# Tuning a helical minibinder against a bacterial MoaD/ThiS family protein

A phenylalanine on one of the target's strands lies at the middle of this site, with isoleucines and a glutamate nearby. The target is a bacterial MoaD/ThiS family protein, and the binder is a 92-residue helical minibinder.

Target sequence: MNITLQAHGWVKTKIGSSAMEFVLPENSMLIDLLNQLAKTIPDNRLDDIWDKTTGRFLAPIFVIVEQKEVQDFSLRLEEGQTIALISPMAGG

Starting binder: DSPAEIYRRKLYIQLLKNLISNLKIIEELYDKGASKEEKKKLKEEVEGIGEIFGNMKNIFMKNAKKSKEIAELVKEFRKLFAKVYEKVVINN

Predicted structure:
């Protein structure tokens, strides 16, 4: 399944791109996407804000799917969805 | 409102304030006589702010019904964004 990830503000700087495309197995969850993102980012740069053991961000990050905030990352993804990551904090 | 909802609403307020602050800074830099390259970067920043607001719009409008502060910030954002967008993006 094909998923688009968009990043804004300092999240964009941390990731090194404003948009990325992912190919995931069918029935993948949002947490699977975020773990894959962490693996894709060079030098483990995401590790200081993403804890793969708990499946949680270590800083406030809004995860937006179809203009709705998602806080439960066990959400199943759908083909062609866009996931937006937005930081409420200044700096970026 | 639960403690979790109160916390999330504070984060929404923080984001709105940061978007407004960034628009004020962009307008100031533009008005001081930005170079061609600086104007291009400022245009991209304004467009990015618009994308953030667009992703968060439904969340902001829903919470504006429960928070006078959010309602006022959304109103301020819309006025400021329209002005800065016209100046920096359209008339660039």

All structures here are computed, and each mutation's effect is inferred from those predictions rather than measured.

At the start, the binder's first helix lies across target Phe62 and Pro88, while its second covers target His8, Ile64 and Ile86. Each step mutates the baseline, meaning the best design so far.

## Step 1: p.Asn22Lys

With p.Asn22Lys in the first helix, the modelled interface deteriorates sharply. Binder Asn22 has no steady target contact, yet the longer, positively charged lysine leaves the complex without a reliable pose. The contacts do not explain why, and asparagine stays.

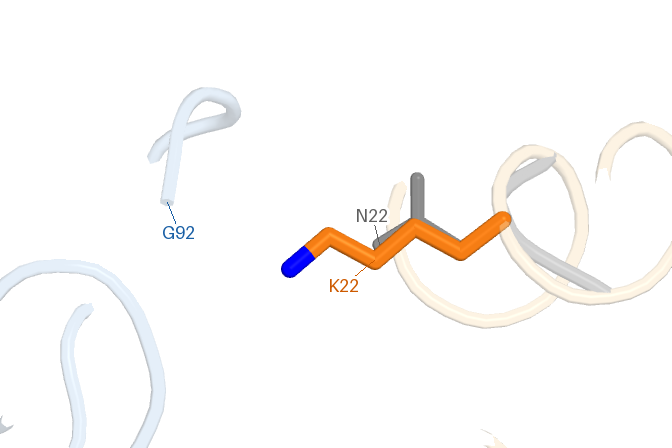
p.Asn22Lys overlaid on the baseline pose near target Gly92, with the old side chain gray, the new one orange and target residues blue. Throughout, dashed lines are the polar contacts of just the one model drawn; the discussion ignores those that don't recur across predictions.

## Step 2: p.Asn92Gln

Predicted binding is essentially unchanged by p.Asn92Gln. This is the binder's last residue, in a loop, and neither amide engages the target consistently. The mutation is not kept.

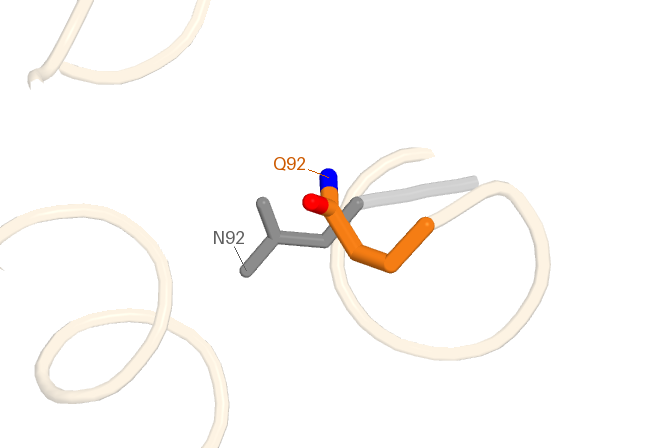
p.Asn92Gln, with no target residue near enough to draw.

## Step 3: p.Gly48Asp

In the second helix, p.Gly48Asp is computed to be favorable. Glycine only grazes target His8. Aspartate rests against that histidine and hydrogen-bonds both to it and to the backbone of target Gly9. These bonds probably anchor the helix, outweighing a lost contact between binder Arg8 and target Gln71. This design becomes the baseline.

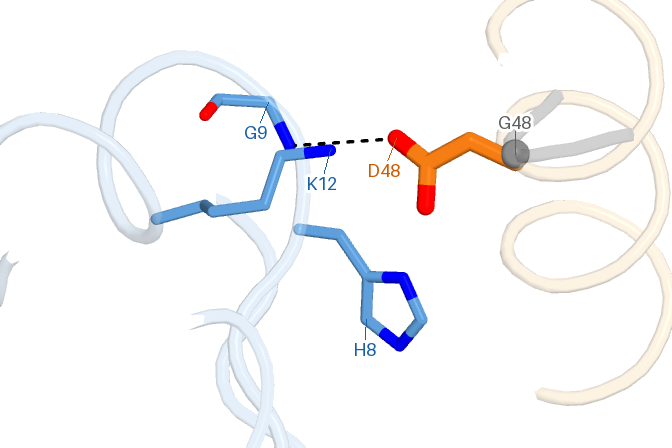
p.Gly48Asp beside target His8, Gly9 and Lys12.

## Step 4: p.Arg8Tyr

The first-helix mutation p.Arg8Tyr is expected to hurt badly. Binder Arg8 lies against target Phe62 and forms a salt bridge with Glu69. Tyrosine touches Phe62 and Gln71 but has no charge to offer the glutamate, which is the likely problem. Binder Gln14 also loses contact with target Pro88. Arginine stays.

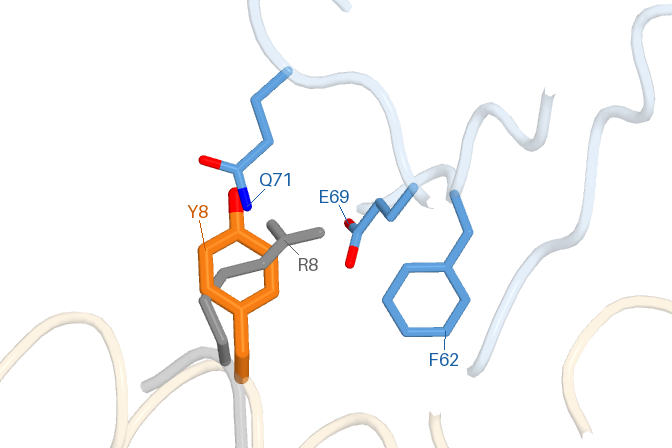
p.Arg8Tyr with target Phe62, Glu69 and Gln71.

## Step 5: p.Ser21Asn

The predicted effect of p.Ser21Asn is neutral. Neither small polar side chain finds a lasting target partner from this spot on the first helix, so the baseline keeps serine.

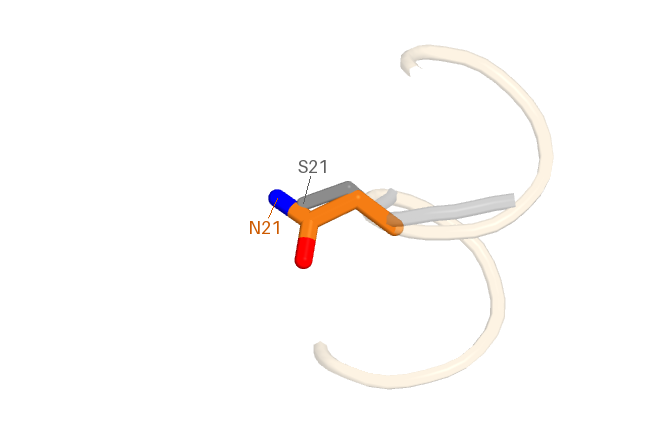
p.Ser21Asn, with no target residue within drawing range.

## Step 6: p.Asp48Tyr

For p.Asp48Tyr, predicted binding is greatly reduced. The aspartate's hydrogen bonds to target His8 and Gly9 give way to a model with no trustworthy placement of the binder. A bulky ring presumably cannot reproduce the compact carboxylate's close polar fit. Aspartate is retained.

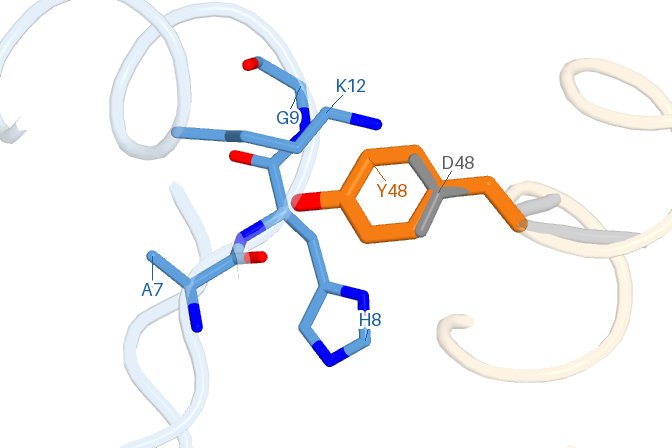
p.Asp48Tyr overlaid on the baseline pose, with target Ala7, His8, Gly9 and Lys12.

## Step 7: p.Ile59Glu

The mutation p.Ile59Glu has a large negative predicted effect. Binder Ile59, on the second helix, leans on target Glu69, whereas the glutamate variant cannot be docked with confidence. Repulsion between neighboring carboxylates is a plausible cause, and isoleucine remains.

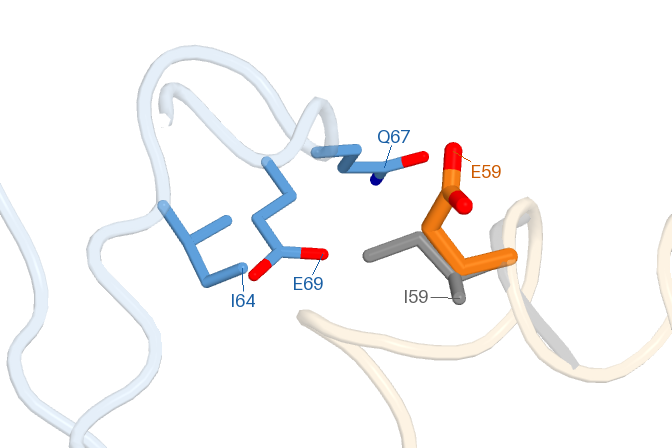
p.Ile59Glu overlaid on the baseline pose, with target Ile64, Gln67 and Glu69.

## Step 8: p.Asn55Ile

After p.Asn55Ile in the second helix, the modelled interface is about as good as before. Asparagine contacts target Ile86, and isoleucine also reaches His8, Ile64 and Ala84. Elsewhere, binder Arg8 regains target Gln71 while binder Gln14 loses target Pro88. Broader nonpolar packing does not automatically bring a predicted gain, and the mutation is dropped.

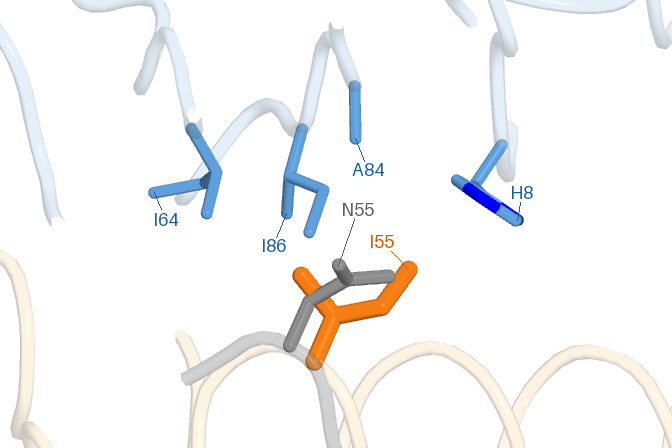
p.Asn55Ile among target His8, Ile64, Ala84 and Ile86.

## Step 9: p.Arg8His

The substitution p.Arg8His is computed to be unfavorable, though less so than tyrosine. Histidine hydrogen-bonds to target Gln71 but gives up the Phe62 packing and the Glu69 salt bridge. Binder Gln14 again leaves target Pro88. Both replacements lose the salt bridge, suggesting that arginine's reach and charge matter, and it stays.

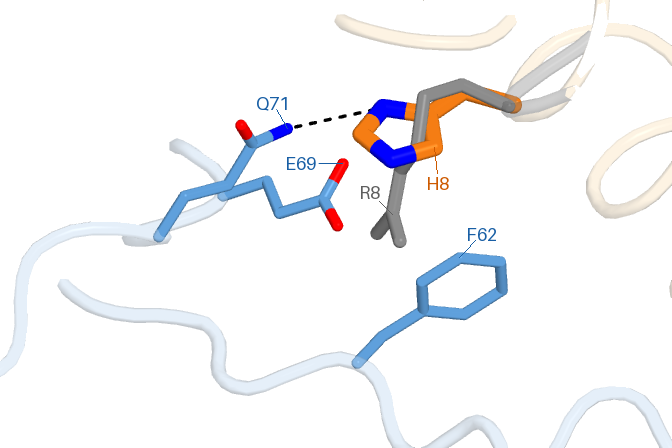
p.Arg8His with target Phe62, Glu69 and Gln71.

## Step 10: p.Lys83Arg

With p.Lys83Arg, predicted binding holds roughly level. The swap preserves the charge at a third-helix position where neither residue has a steady target contact. Binder Asn18 loses its contact with target Ala90 at no evident cost. The baseline stands.

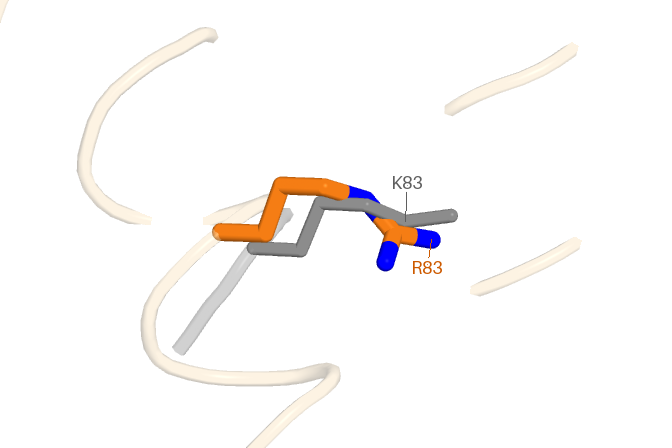
p.Lys83Arg, too far from the target for any of its residues to be drawn.

## Step 11: p.Leu15Asp

The modelled interface deteriorates severely with p.Leu15Asp. Binder Leu15 extends from the first helix onto target Phe62, Ile86 and Pro88, and the aspartate variant has no dependable pose. Burying a charge here would probably cost both its hydration and the leucine's nonpolar packing. Leucine is kept.

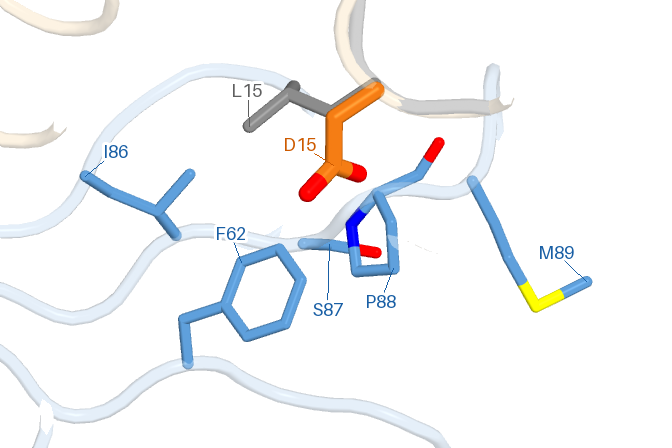
p.Leu15Asp overlaid on the baseline pose, with target Phe62, Ile86, Ser87, Pro88 and Met89.

## Step 12: p.Ile52Arg

On the second helix, p.Ile52Arg is expected to hurt a great deal. Isoleucine fits against target His8 and Ile86, while arginine leaves the binder's placement uncertain. A long, charged side chain seems poorly suited to this largely nonpolar spot, so the baseline is unchanged.

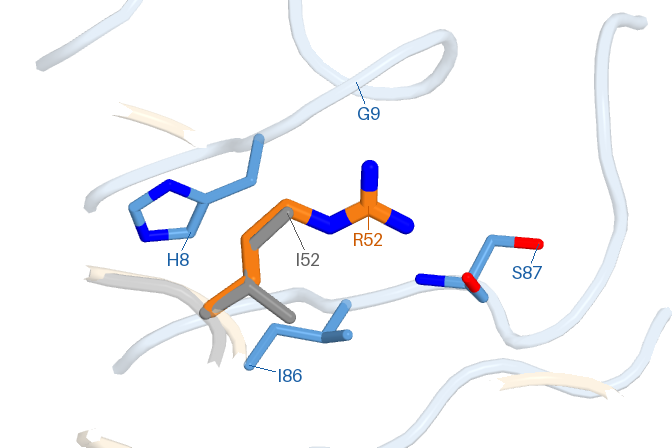
p.Ile52Arg overlaid on the baseline pose, with target His8, Gly9, Ile86 and Ser87.

## Step 13: p.Asp48Ala

The predicted effect of p.Asp48Ala is strongly negative. A methyl group cannot make aspartate's hydrogen bonds to target His8 and Gly9, and no convincing pose emerges. Bulk alone therefore seems not to explain the tyrosine result. The contacts leave open why the original glycine supports a pose when alanine does not. Aspartate stays.

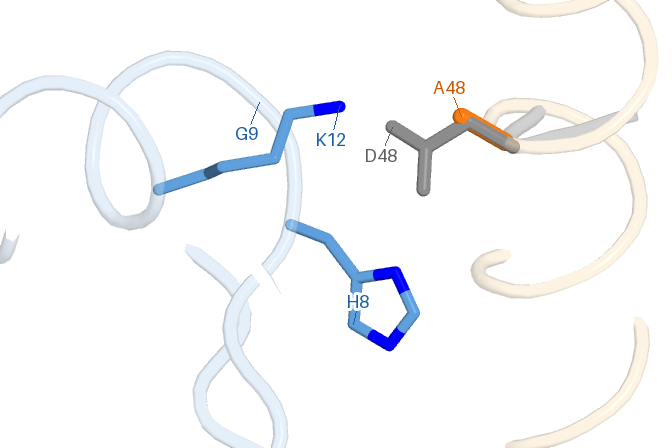
p.Asp48Ala overlaid on the baseline pose, with target His8, Gly9 and Lys12.

## Step 14: p.Tyr12Ala

Predicted binding is reduced by p.Tyr12Ala in the first helix. Binder Tyr12 lies on target Phe62 and hydrogen-bonds to Glu69, whereas alanine merely brushes Phe62. Farther away, binder Gln14 loses target Pro88, binder Asp48 loses its bond to target Gly9, and binder Asn58 shifts its hydrogen bond to the backbone of target Gln67. The ring apparently helps seat the whole binder, and it is retained.

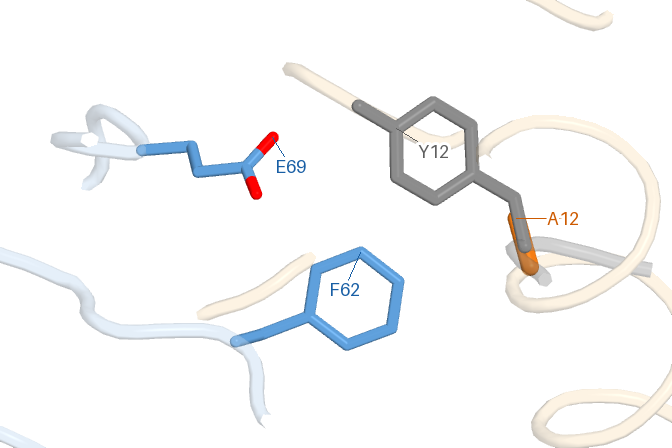
p.Tyr12Ala with target Phe62 and Glu69.

## Step 15: p.Asp48Ile

The mutation p.Asp48Ile is computed to be highly unfavorable. Isoleucine's side chain cannot hydrogen-bond to target His8 or Gly9, and again the binder has no reliable pose. Small, branched and aromatic replacements all fare poorly, pointing to a preference for the carboxylate. Aspartate remains.

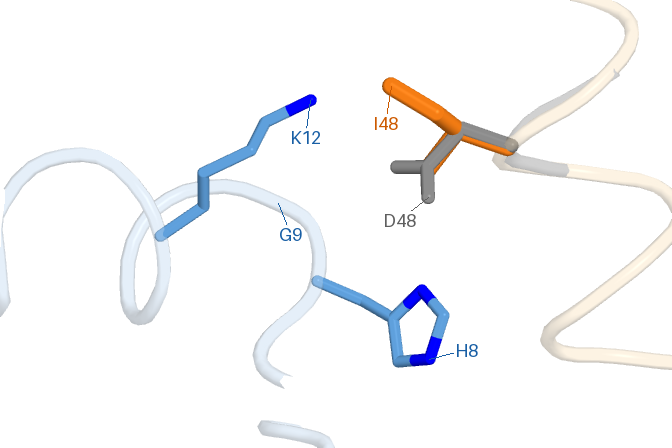
p.Asp48Ile overlaid on the baseline pose, with target His8, Gly9 and Lys12.

## Step 16: p.Glu45Gln

With p.Glu45Gln in the second helix, the modelled interface improves greatly. Glutamate has no steady target contact, but glutamine settles against target Met89. Binder Asn18 gains packing with target Pro88 and a hydrogen bond to the Met89 backbone, and binder Arg8 regains target Gln71. Meanwhile, binder Leu11 and Gln14 lose target Pro88, and binder Leu15 loses target Ile86. Removing the charge may make it easier for the methionine to lie between the helices. This mutation is carried forward.

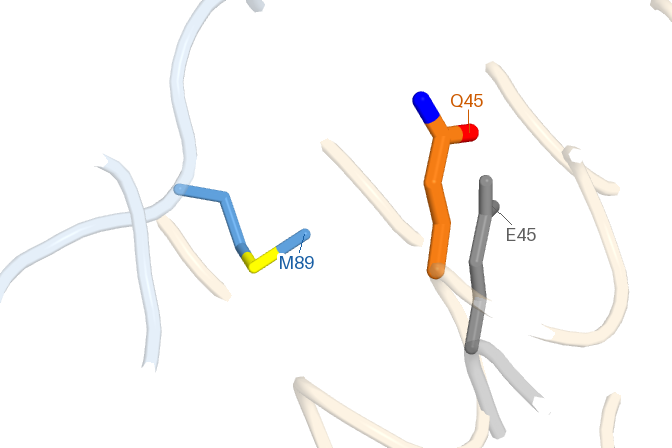
p.Glu45Gln beside target Met89.

## What this target wants from a binder

The best design combines p.Gly48Asp and p.Glu45Gln. Its interface is predicted with confidence and is computed to be far better than the starting one.

Final binder: DSPAEIYRRKLYIQLLKNLISNLKIIEELYDKGASKEEKKKLKEQVEDIGEIFGNMKNIFMKNAKKSKEIAELVKEFRKLFAKVYEKVVINN

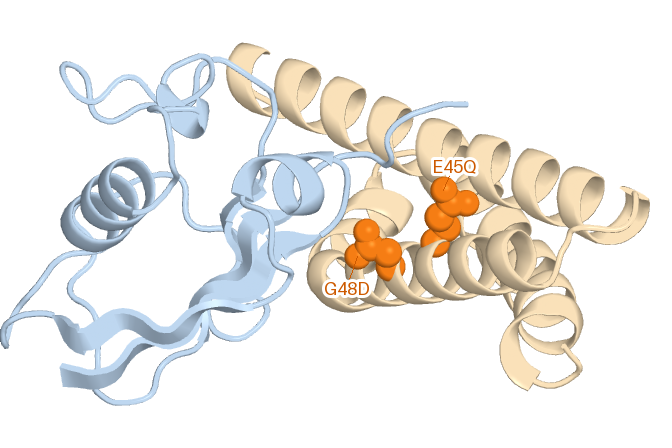
The final complex, with the target pale blue, the binder pale orange and the side chains that differ from the start as orange spheres.

The predictions favor a nonpolar center, with binder Leu15 on target Phe62 and Pro88, and binder Ile52 on target His8, Ile86 and Met89. Binder Leu11 and Met56 also cover target Phe62, although neither is varied here.

Around that center, the models prefer specific polar partners. Target Glu69 is best served by a long cation at binder position 8, a hydrogen-bonding aromatic at 12 and an uncharged neighbor at 59. Position 48 favors aspartate, which bonds to target His8 and Gly9 and, in the final model, forms a salt bridge with target Lys12. Neutral glutamine is preferred to glutamate at 45, where it joins binder Asn18, Asn22, Asp48, Ile49 and Ile52 around target Met89.

The predictions argue against burying charge at binder position 15 or 52, placing an acid at 59 or lysine at 22, and replacing Arg8, Tyr12 or Asp48. Extra nonpolar packing at 55 and conservative swaps at 21, 83 and 92 offer no computed gain.